# Editing a minibinder against PTS ascorbate transporter subunit IIB

How does a small protein cover a greasy patch ringed by polar groups? This site on the bacterial PTS ascorbate transporter subunit IIB exposes methionine, leucine and isoleucine beside a glycine-rich loop and charges of both signs. Burying the hydrocarbon is favorable, but any polar group buried with it needs a partner to replace the water it loses.

Target sequence: MKITVVCGNGLGTSLMMEMSIKSILKDLSVSADVDHVDLGSAKGTPSDIYVGTKDIAEQLAAQSVAGKIVALENMIDKKAMRERLSVVLTELGAL

Starting binder, 65 residues: SFNIERFFRRKLSEKQREDAKEIIIDFLEDHGLDVDSSLSLAEVLRIFQRNKPDEFRQLVREMLQ

This is the structural model for those sequences.
């Protein structure tokens, strides 16, 4: 399973989101490869799940990426992030 | 200089601070550090800054966005 964090600019905003996603996957006992890419590379990067902020998720939907899209507005709210990730992980059969 | 502990106290709820501590501890443990979960967020942040200064600087930059 592959999860790709999508960043909207070159400011390197992916660290906290990657850390949060990995912490949640550990709590859920789910094995996945977690990487990050810029928005412009997302369509060319096949993934089961794409994760980004709300604005990024809207742009990913406009690109018609094949994976599931998860929007996270608060990178420190584990309860909210876990709830959103758990829905998609269940849909994919990983939970 | 910028005080990350004061920033976290002002900007984050108590639950968000607890979540941030857990996330940071998991990260530090994945990098070979043994971090006592009973430590405060402030203590965990000092360990983070001392042991992973580049990543700590990136976290601060992201939190200021």
């Amino acid at each position: 399973m592959k999860i790709t964090v999508v960043c909207g600019n070159g400011l390197g905003t992916s660290l906290m989101m990657e850390m949060s996603i990995k912490s949640i996957l550990k709590d859920l006992s789910v094995s996945a490869d977690v990487d990050h890419v810029d928005l412009g590379s997302a369509k060319g990067t096949p993934s089961d799940i794409y994760v980004g902020t709300k604005d990024i998720a809207e742009q990913l939907a406009a690109q018609s990426v094949a994976g599931k899209i998860v929007a996270l507005e608060n990178m420190i709210d584990k309860k909210a992030m876990r709830e959103r990730l758990s829905v998609v992980l269940t849909e994919l059969g990983a939970l | 200089s910028f005080n990350i502990e004061r920033f976290f106290r002002r900007k984050l709820s108590e639950k968000q601070r607890e979540d941030a501590k857990e996330i940071i501890i998991d990260f530090l443990e994945d990098h070979g550090l043994d971090v006592d979960s009973s430590l405060s967020l402030a203590e965990v942040l000092r360990i983070f800054q001392r042991n992973k200064p580049d990543e700590f600087r990136q976290l601060v930059r992201e939190m200021l966005q």

Every structure here, and every gain, loss or tie, is a computational estimate rather than a measurement.

The starting binder meets the target mainly through its second and fourth helices. Each mutant is built from and compared with the parent, meaning the best design so far. Target residues are always labeled as such, and all others belong to the binder.

## Q58R/E62Q

Against the parent, Q58R/E62Q likely loses on predicted binding. R58 still rests against target L15 and adds a salt bridge to target E18. Q62 hydrogen-bonds to target S14 but gives up the bonds E62 makes to the backbone of target S14, L15 and M16.

Those residues lie at the start of a helix, where exposed backbone NH groups welcome a negative charge. Removing the carboxylate may cost more than the new salt bridge returns.

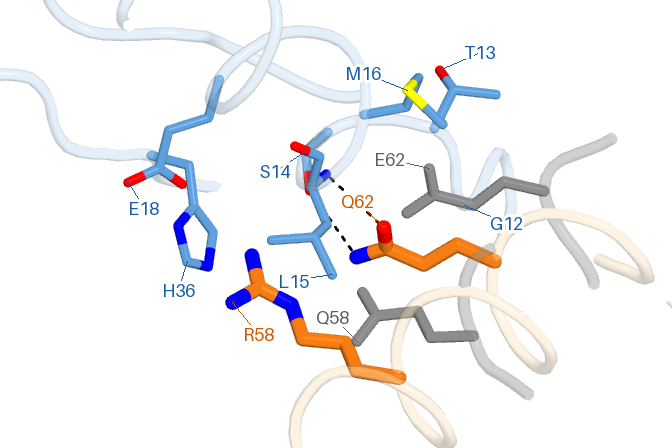
E62Q and Q58R near target S14, L15, M16 and E18, with old side chains in gray, new ones in orange and target residues in blue. Only one of the repeated predictions is pictured each time, with dashes for its possible hydrogen bonds; a bond that most other predictions lack is treated as absent in the text.

## L12A/D30E/L59Q/E62H

The binder bearing L12A/D30E/L59Q/E62H is predicted to stick far worse than the parent, and it cannot be placed reliably on the target. In the parent, loop residue L12 touches target I76, while L59 lies against target M16. Shrinking one leucine and making the other polar could erode both contacts, just as the acid at 62 disappears.

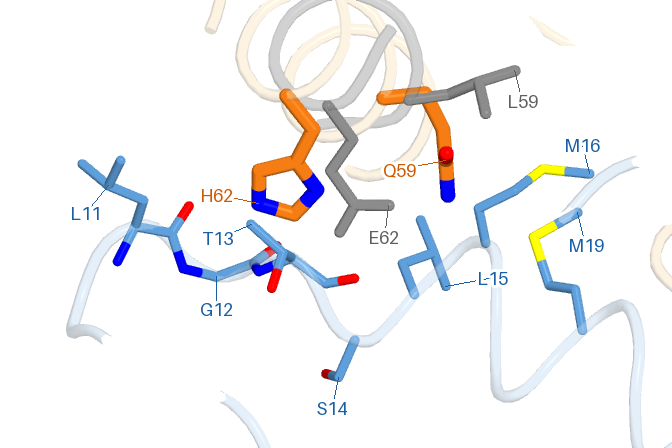
E62H and L59Q, overlaid on the parent's pose, near target S14, L15, M16 and M19.

## D26Q/D30W

In terms of modeled binding, D26Q/D30W makes the binder far inferior to the parent. On the parent's second helix, D26 hydrogen-bonds to target S23 and D30 grazes target K26. Losing both acids near a lysine may hurt, as may the bulk of tryptophan, but no dependable complex emerges to settle the question.

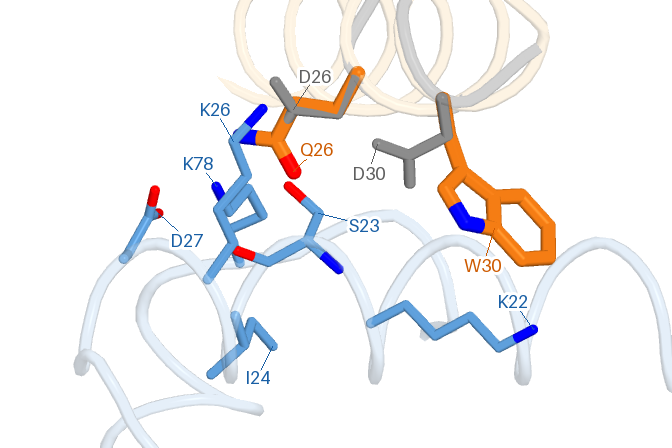
D26Q and D30W, overlaid on the parent's pose, near target S23, K26, D27 and K78.

## E22W/E62M

Modeling suggests that, with E22W/E62M, the binder loses much of its affinity and has no clear docking position. Tryptophan cannot keep the salt bridge from E22 to target K78, and methionine is a poor substitute for E62 as a partner for the target backbone. Either loss could contribute.

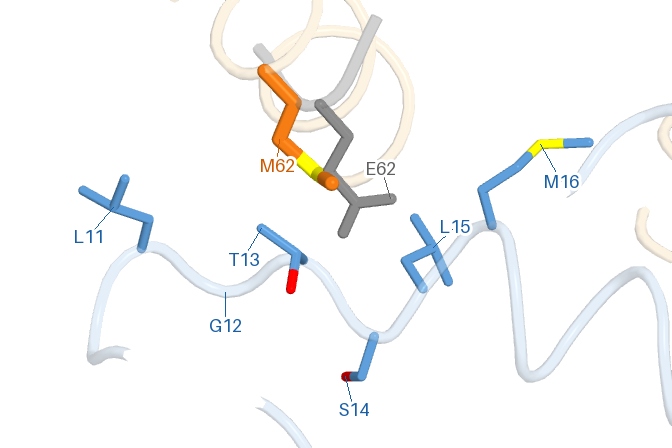
E62M, overlaid on the parent's pose, beside target L11 through M16.

## D19H/Q58F

D19H/Q58F likely loses heavily to the parent on predicted binding. D19, on the second helix, nestles against target I76 and hydrogen-bonds to the backbone of target K78, while Q58 leans on target L15. Rigid rings may fit these spots poorly, although the mutant's own geometry is uncertain.

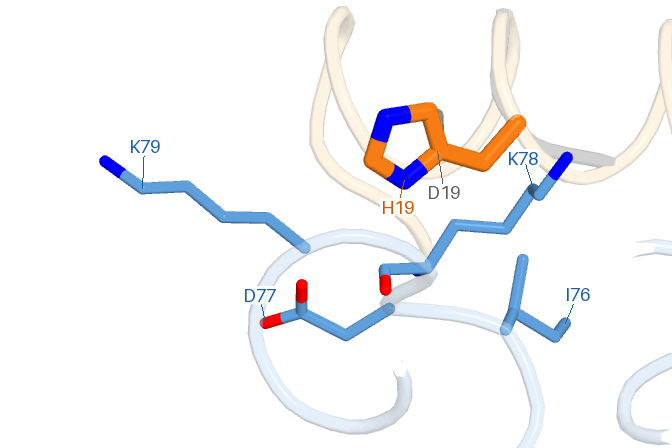
D19H, overlaid on the parent's pose, beside target I76, D77, K78 and K79.

## D19S/D26E/Q58N/R61L

The D19S/D26E/Q58N/R61L mutant is expected to hold the target far less well than the parent, and it yields no trustworthy complex. R61 has no lasting target contact to lose. The other edits alter side-chain reach, which could disturb the hydrogen bonds to target K78 and S23 and the contact with target L15.

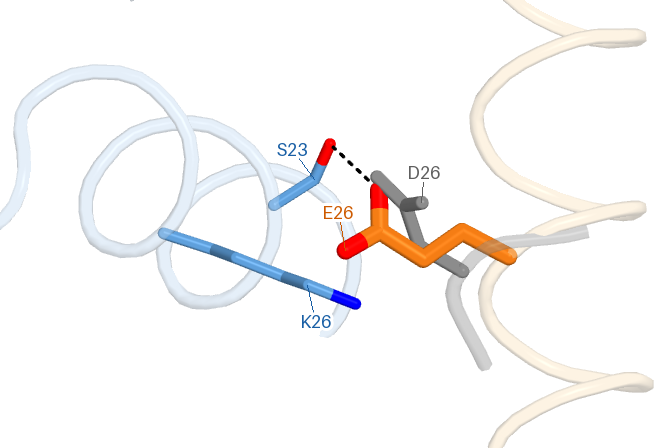
D26E beside target S23 and K26.

## I24L/D26K/Q58L/E62S

I24L/D26K/Q58L/E62S leaves the binder far below the parent in computed binding, with its placement unresolved. I24 only brushes target M19, and leucine at 58 could in principle still meet target L15. Likelier causes are the charge reversal at 26, near the target's lysines, and the short, neutral serine at 62.

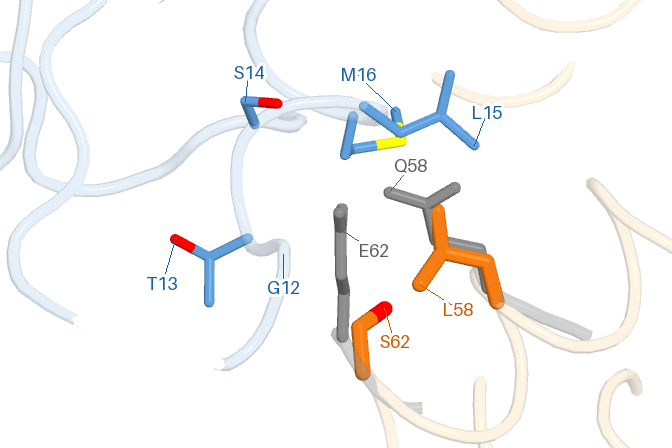
E62S and Q58L, overlaid on the parent's pose, beside target G12 through M16.

## L12V/E22G/F27A/E62K

With L12V/E22G/F27A/E62K, modeled affinity drops sharply and no convincing bound arrangement remains. The edits trim the side chains that touch target I76 and M19 and remove the salt bridge to target K78. In the parent's geometry, K62 would also bring positive charge to a helix end that suits an anion.

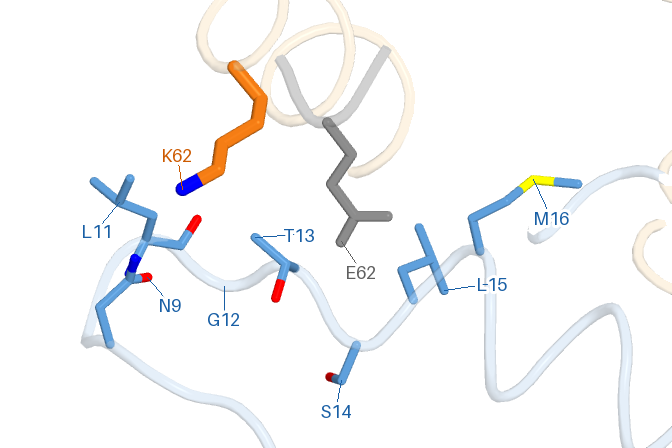
E62K, overlaid on the parent's pose, near target N9 and L11 through M16.

## D26T/E62T

Against the parent, D26T/E62T is predicted to lose by a wide margin, and its contacts cannot be assigned. Threonine can form hydrogen bonds, but it is neutral, short and branched near the backbone. It probably cannot stand in for the acids facing target S23 and the backbone of target S14 through M16.

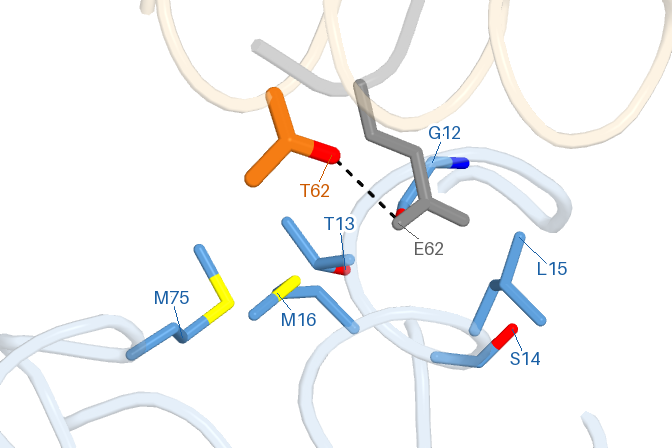
E62T near target G12 through M16 and M75.

## L12K/A20T/I23K/E29G

The binder carrying L12K/A20T/I23K/E29G is computed to stick far worse than the parent, with no well-defined fit. A20 and E29 only skim the target, but L12 contacts target I76, and I23 sits among target M16, M19, S20 and K78. Lysines at 12 and 23 would push charge onto a largely nonpolar surface, a plausible reason for the drop.

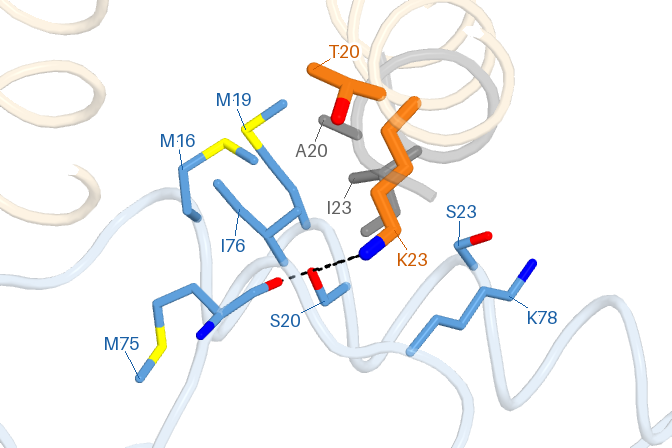
I23K and A20T near target M16, M19, S20, I76 and K78.

## D19K/I24V

For predicted binding, D19K/I24V makes the binder much poorer than the parent. Lysine looks attractive because D19 lies near the like-charged target D77. However, it cannot accept the hydrogen bond from the backbone of target K78, and valine at 24 is less favorable in a helix. Without a reliable complex, both explanations are tentative.

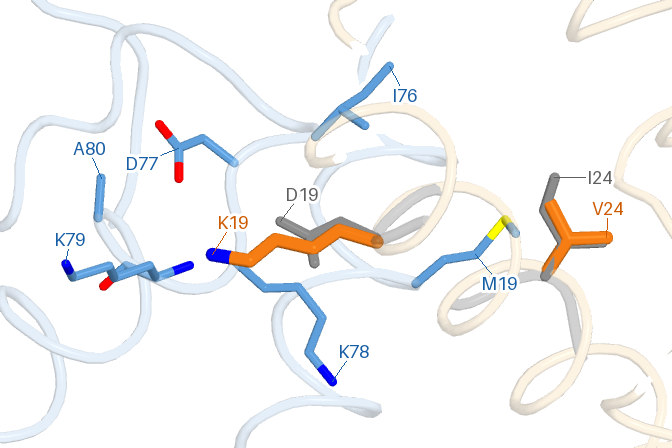
D19K and I24V, overlaid on the parent's pose, near target M19, I76, D77 and K78.

## E55M/F56Y

Modeling suggests that, with E55M/F56Y, the binder keeps about the same affinity. On the fourth helix, residue 55 only grazes target L15 before and after, and residue 56 makes no consistent contact. Elsewhere, M63 meets target M16 while E22 stops packing against target K78. These edits seem too peripheral to matter, and the starting design remains the parent.

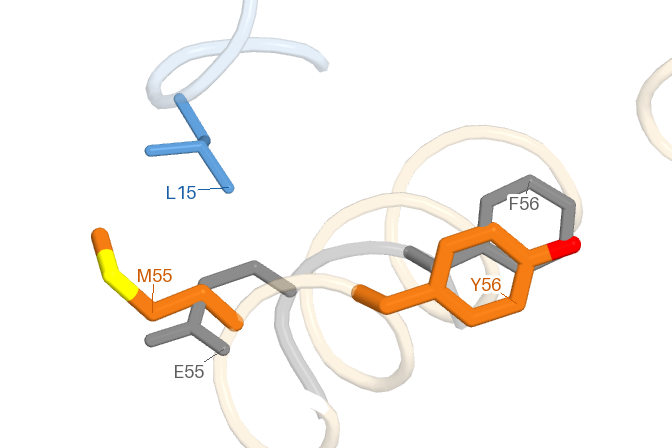
E55M and F56Y with target L15.

## D26L/L59K

D26L/L59K likely falls far behind the parent on predicted binding, and where it would sit is unclear. Each edit appears to mismatch its surroundings. Leucine at 26 cannot hydrogen-bond to target S23, while lysine at 59 brings a charge to the nonpolar contact with target M16.

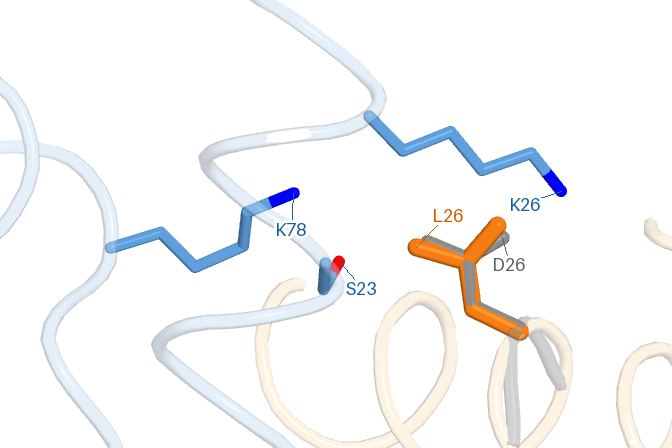
D26L, overlaid on the parent's pose, near target S23, K26 and K78.

## D19L/D26E

The D19L/D26E mutant is expected to grip the target far more weakly than the parent, and no credible docking emerges. Leucine might suit target I76, but its side chain cannot bond to the backbone of target K78. E26 keeps its charge, though the extra length may misplace it relative to target S23.

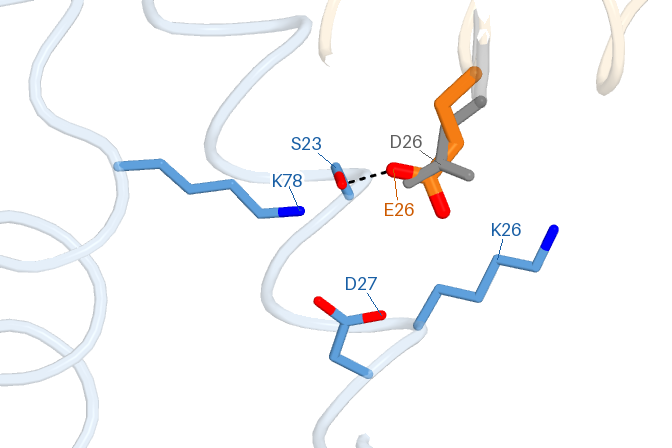
D26E near target S23, K26, D27 and K78.

## F7H/D19Q/Q58R/L64M

In terms of predicted binding, F7H/D19Q/Q58R/L64M makes the binder superior to the parent. Q19 stays against target I76, trades the backbone bond at target K78 for a hydrogen bond to target N74, and touches target D77 without charge repulsion. Neutrality alone seems insufficient, since the mutants with serine or leucine here fare badly. Glutamine's combination of reach and an amide may be what fits.

R58 keeps the contact with target L15 and adds a salt bridge to target E18 and hydrogen bonds to target S14 and H36. Its presence here points to E62Q as the likelier liability in Q58R/E62Q.

H7 just reaches target L11, and M64 has no regular partner. Elsewhere, K11 meets target L11, and Q16 and I23 settle against target I76, while E22 lets go of target K78 and I23 leaves target S20. No edit can be credited alone, and all four pass into the new parent.

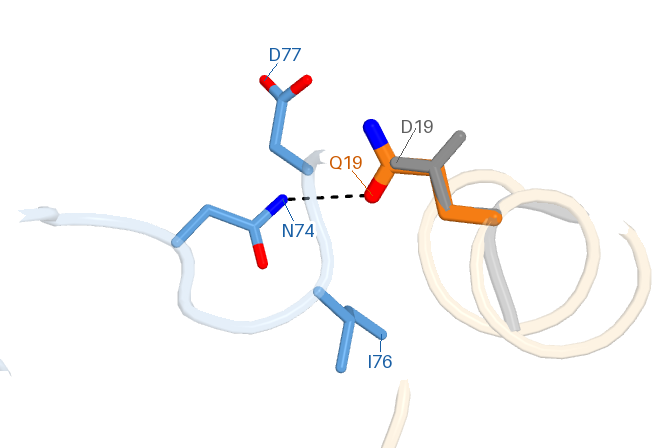
D19Q beside target N74, I76 and D77, with the earlier binder overlaid on the mutant's pose.

## L12F/E62D

Modeling suggests that, with L12F/E62D, the binder gains affinity. Where leucine touches target I76, the larger F12 spans target I76 and T13. D62 keeps the negative charge and a hydrogen bond to target S14. It gives up the glutamate's bonds to the backbone of target S14 and L15, but its own backbone now bonds to that of target G12.

Around the edits, F8 meets target M16, F48 meets target M19, and Q16 hydrogen-bonds to target N74. Meanwhile K11, I24 and L59 lose contact with target L11, M16 and G12, respectively. The ring and shorter acid may together seat the binder more snugly, and both are carried forward.

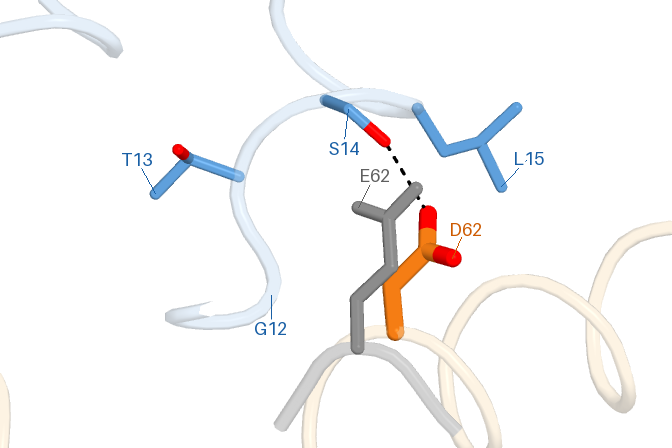
E62D beside target G12, T13, S14 and L15.

## F12I/I23N/F27V/R58N

Against this parent, F12I/I23N/F27V/R58N is predicted to lose badly, with no settled binding mode. Smaller side chains at 12 and 27 would cover less of target I76 and M19, and N23 puts an amide into the hydrophobic center. N58 also cannot form the salt bridge to target E18.

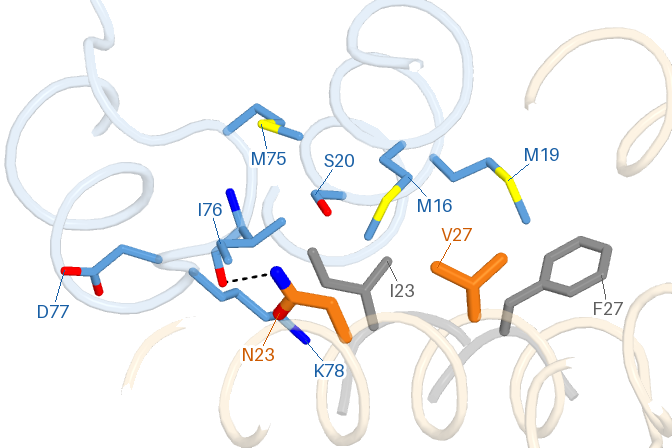
I23N and F27V near target M16, M19, S20 and I76.

## F8I/F12S/F48V/D62V

The binder bearing F8I/F12S/F48V/D62V is modeled to stick far worse than the parent, and its position on the target is in doubt. It loses the rings that lie against target M16, I76 and M19, along with the carboxylate beside target S14. Any of these losses could matter, and the parent stays as it is.

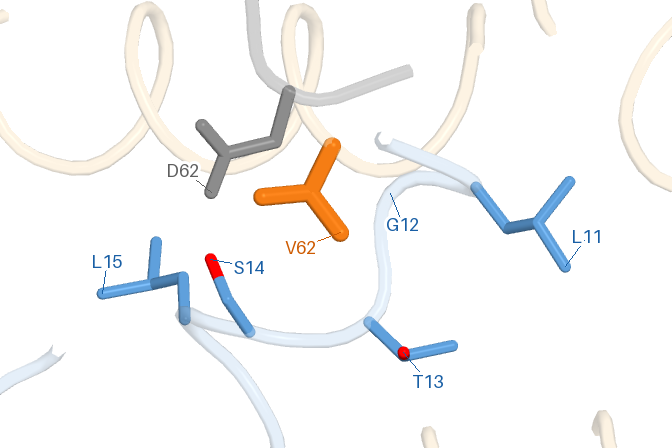
D62V, overlaid on the parent's pose, beside target L11 through L15.

## F27W/D34P

F27W/D34P lifts the binder above the parent in computed binding, and both edits are kept. W27 lies against target M19 as F27 does, loop residue 34 has no persistent target contact in either form, and K11 regains target L11. The contacts do not clearly explain the gain. The broader indole may cover the methionine better, or proline may stiffen the loop.

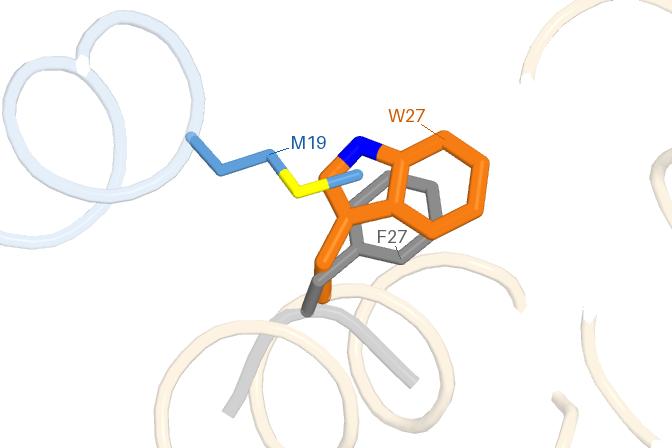
F27W beside target M19.

## What this target wants from a binder

The best design overall carries F7H/L12F/D19Q/F27W/D34P/Q58R/E62D/L64M. It is predicted to bind far better than the starting design, and its interface is modeled with confidence.

Final sequence: SFNIERHFRRKFSEKQREQAKEIIIDWLEDHGLPVDSSLSLAEVLRIFQRNKPDEFRRLVRDMMQ

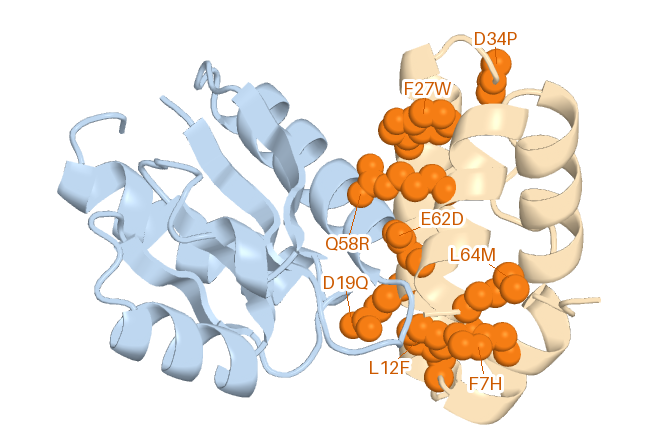
The whole final complex, with the target in pale blue, the binder in pale orange and side chains that differ from the start as orange spheres.

Because the edits come in groups, preferences at single positions are inferences. The predictions favor a hydrophobic center, with I23 against target M16, M19 and I76. Around it, F8 and L59 cover target M16, W27 and F48 cover target M19, and F12 spans target T13 and I76. Aromatic rings appear to suit positions 12 and 27.

At the rim, they favor polar groups of matching charge and reach. These are an acid at 62 by the start of the target helix, arginine at 58 for target E18 and H36, and glutamines at 16 and 19 for target N74. In the final model, D26 and D30 also form salt bridges with target K78 and K26, respectively, and H7 bonds to the backbone of target L11.

The predictions argue against shrinking 12 or 27, putting polar or charged side chains at 23 or 59, replacing D26 even with glutamate, and removing the negative charge at 62.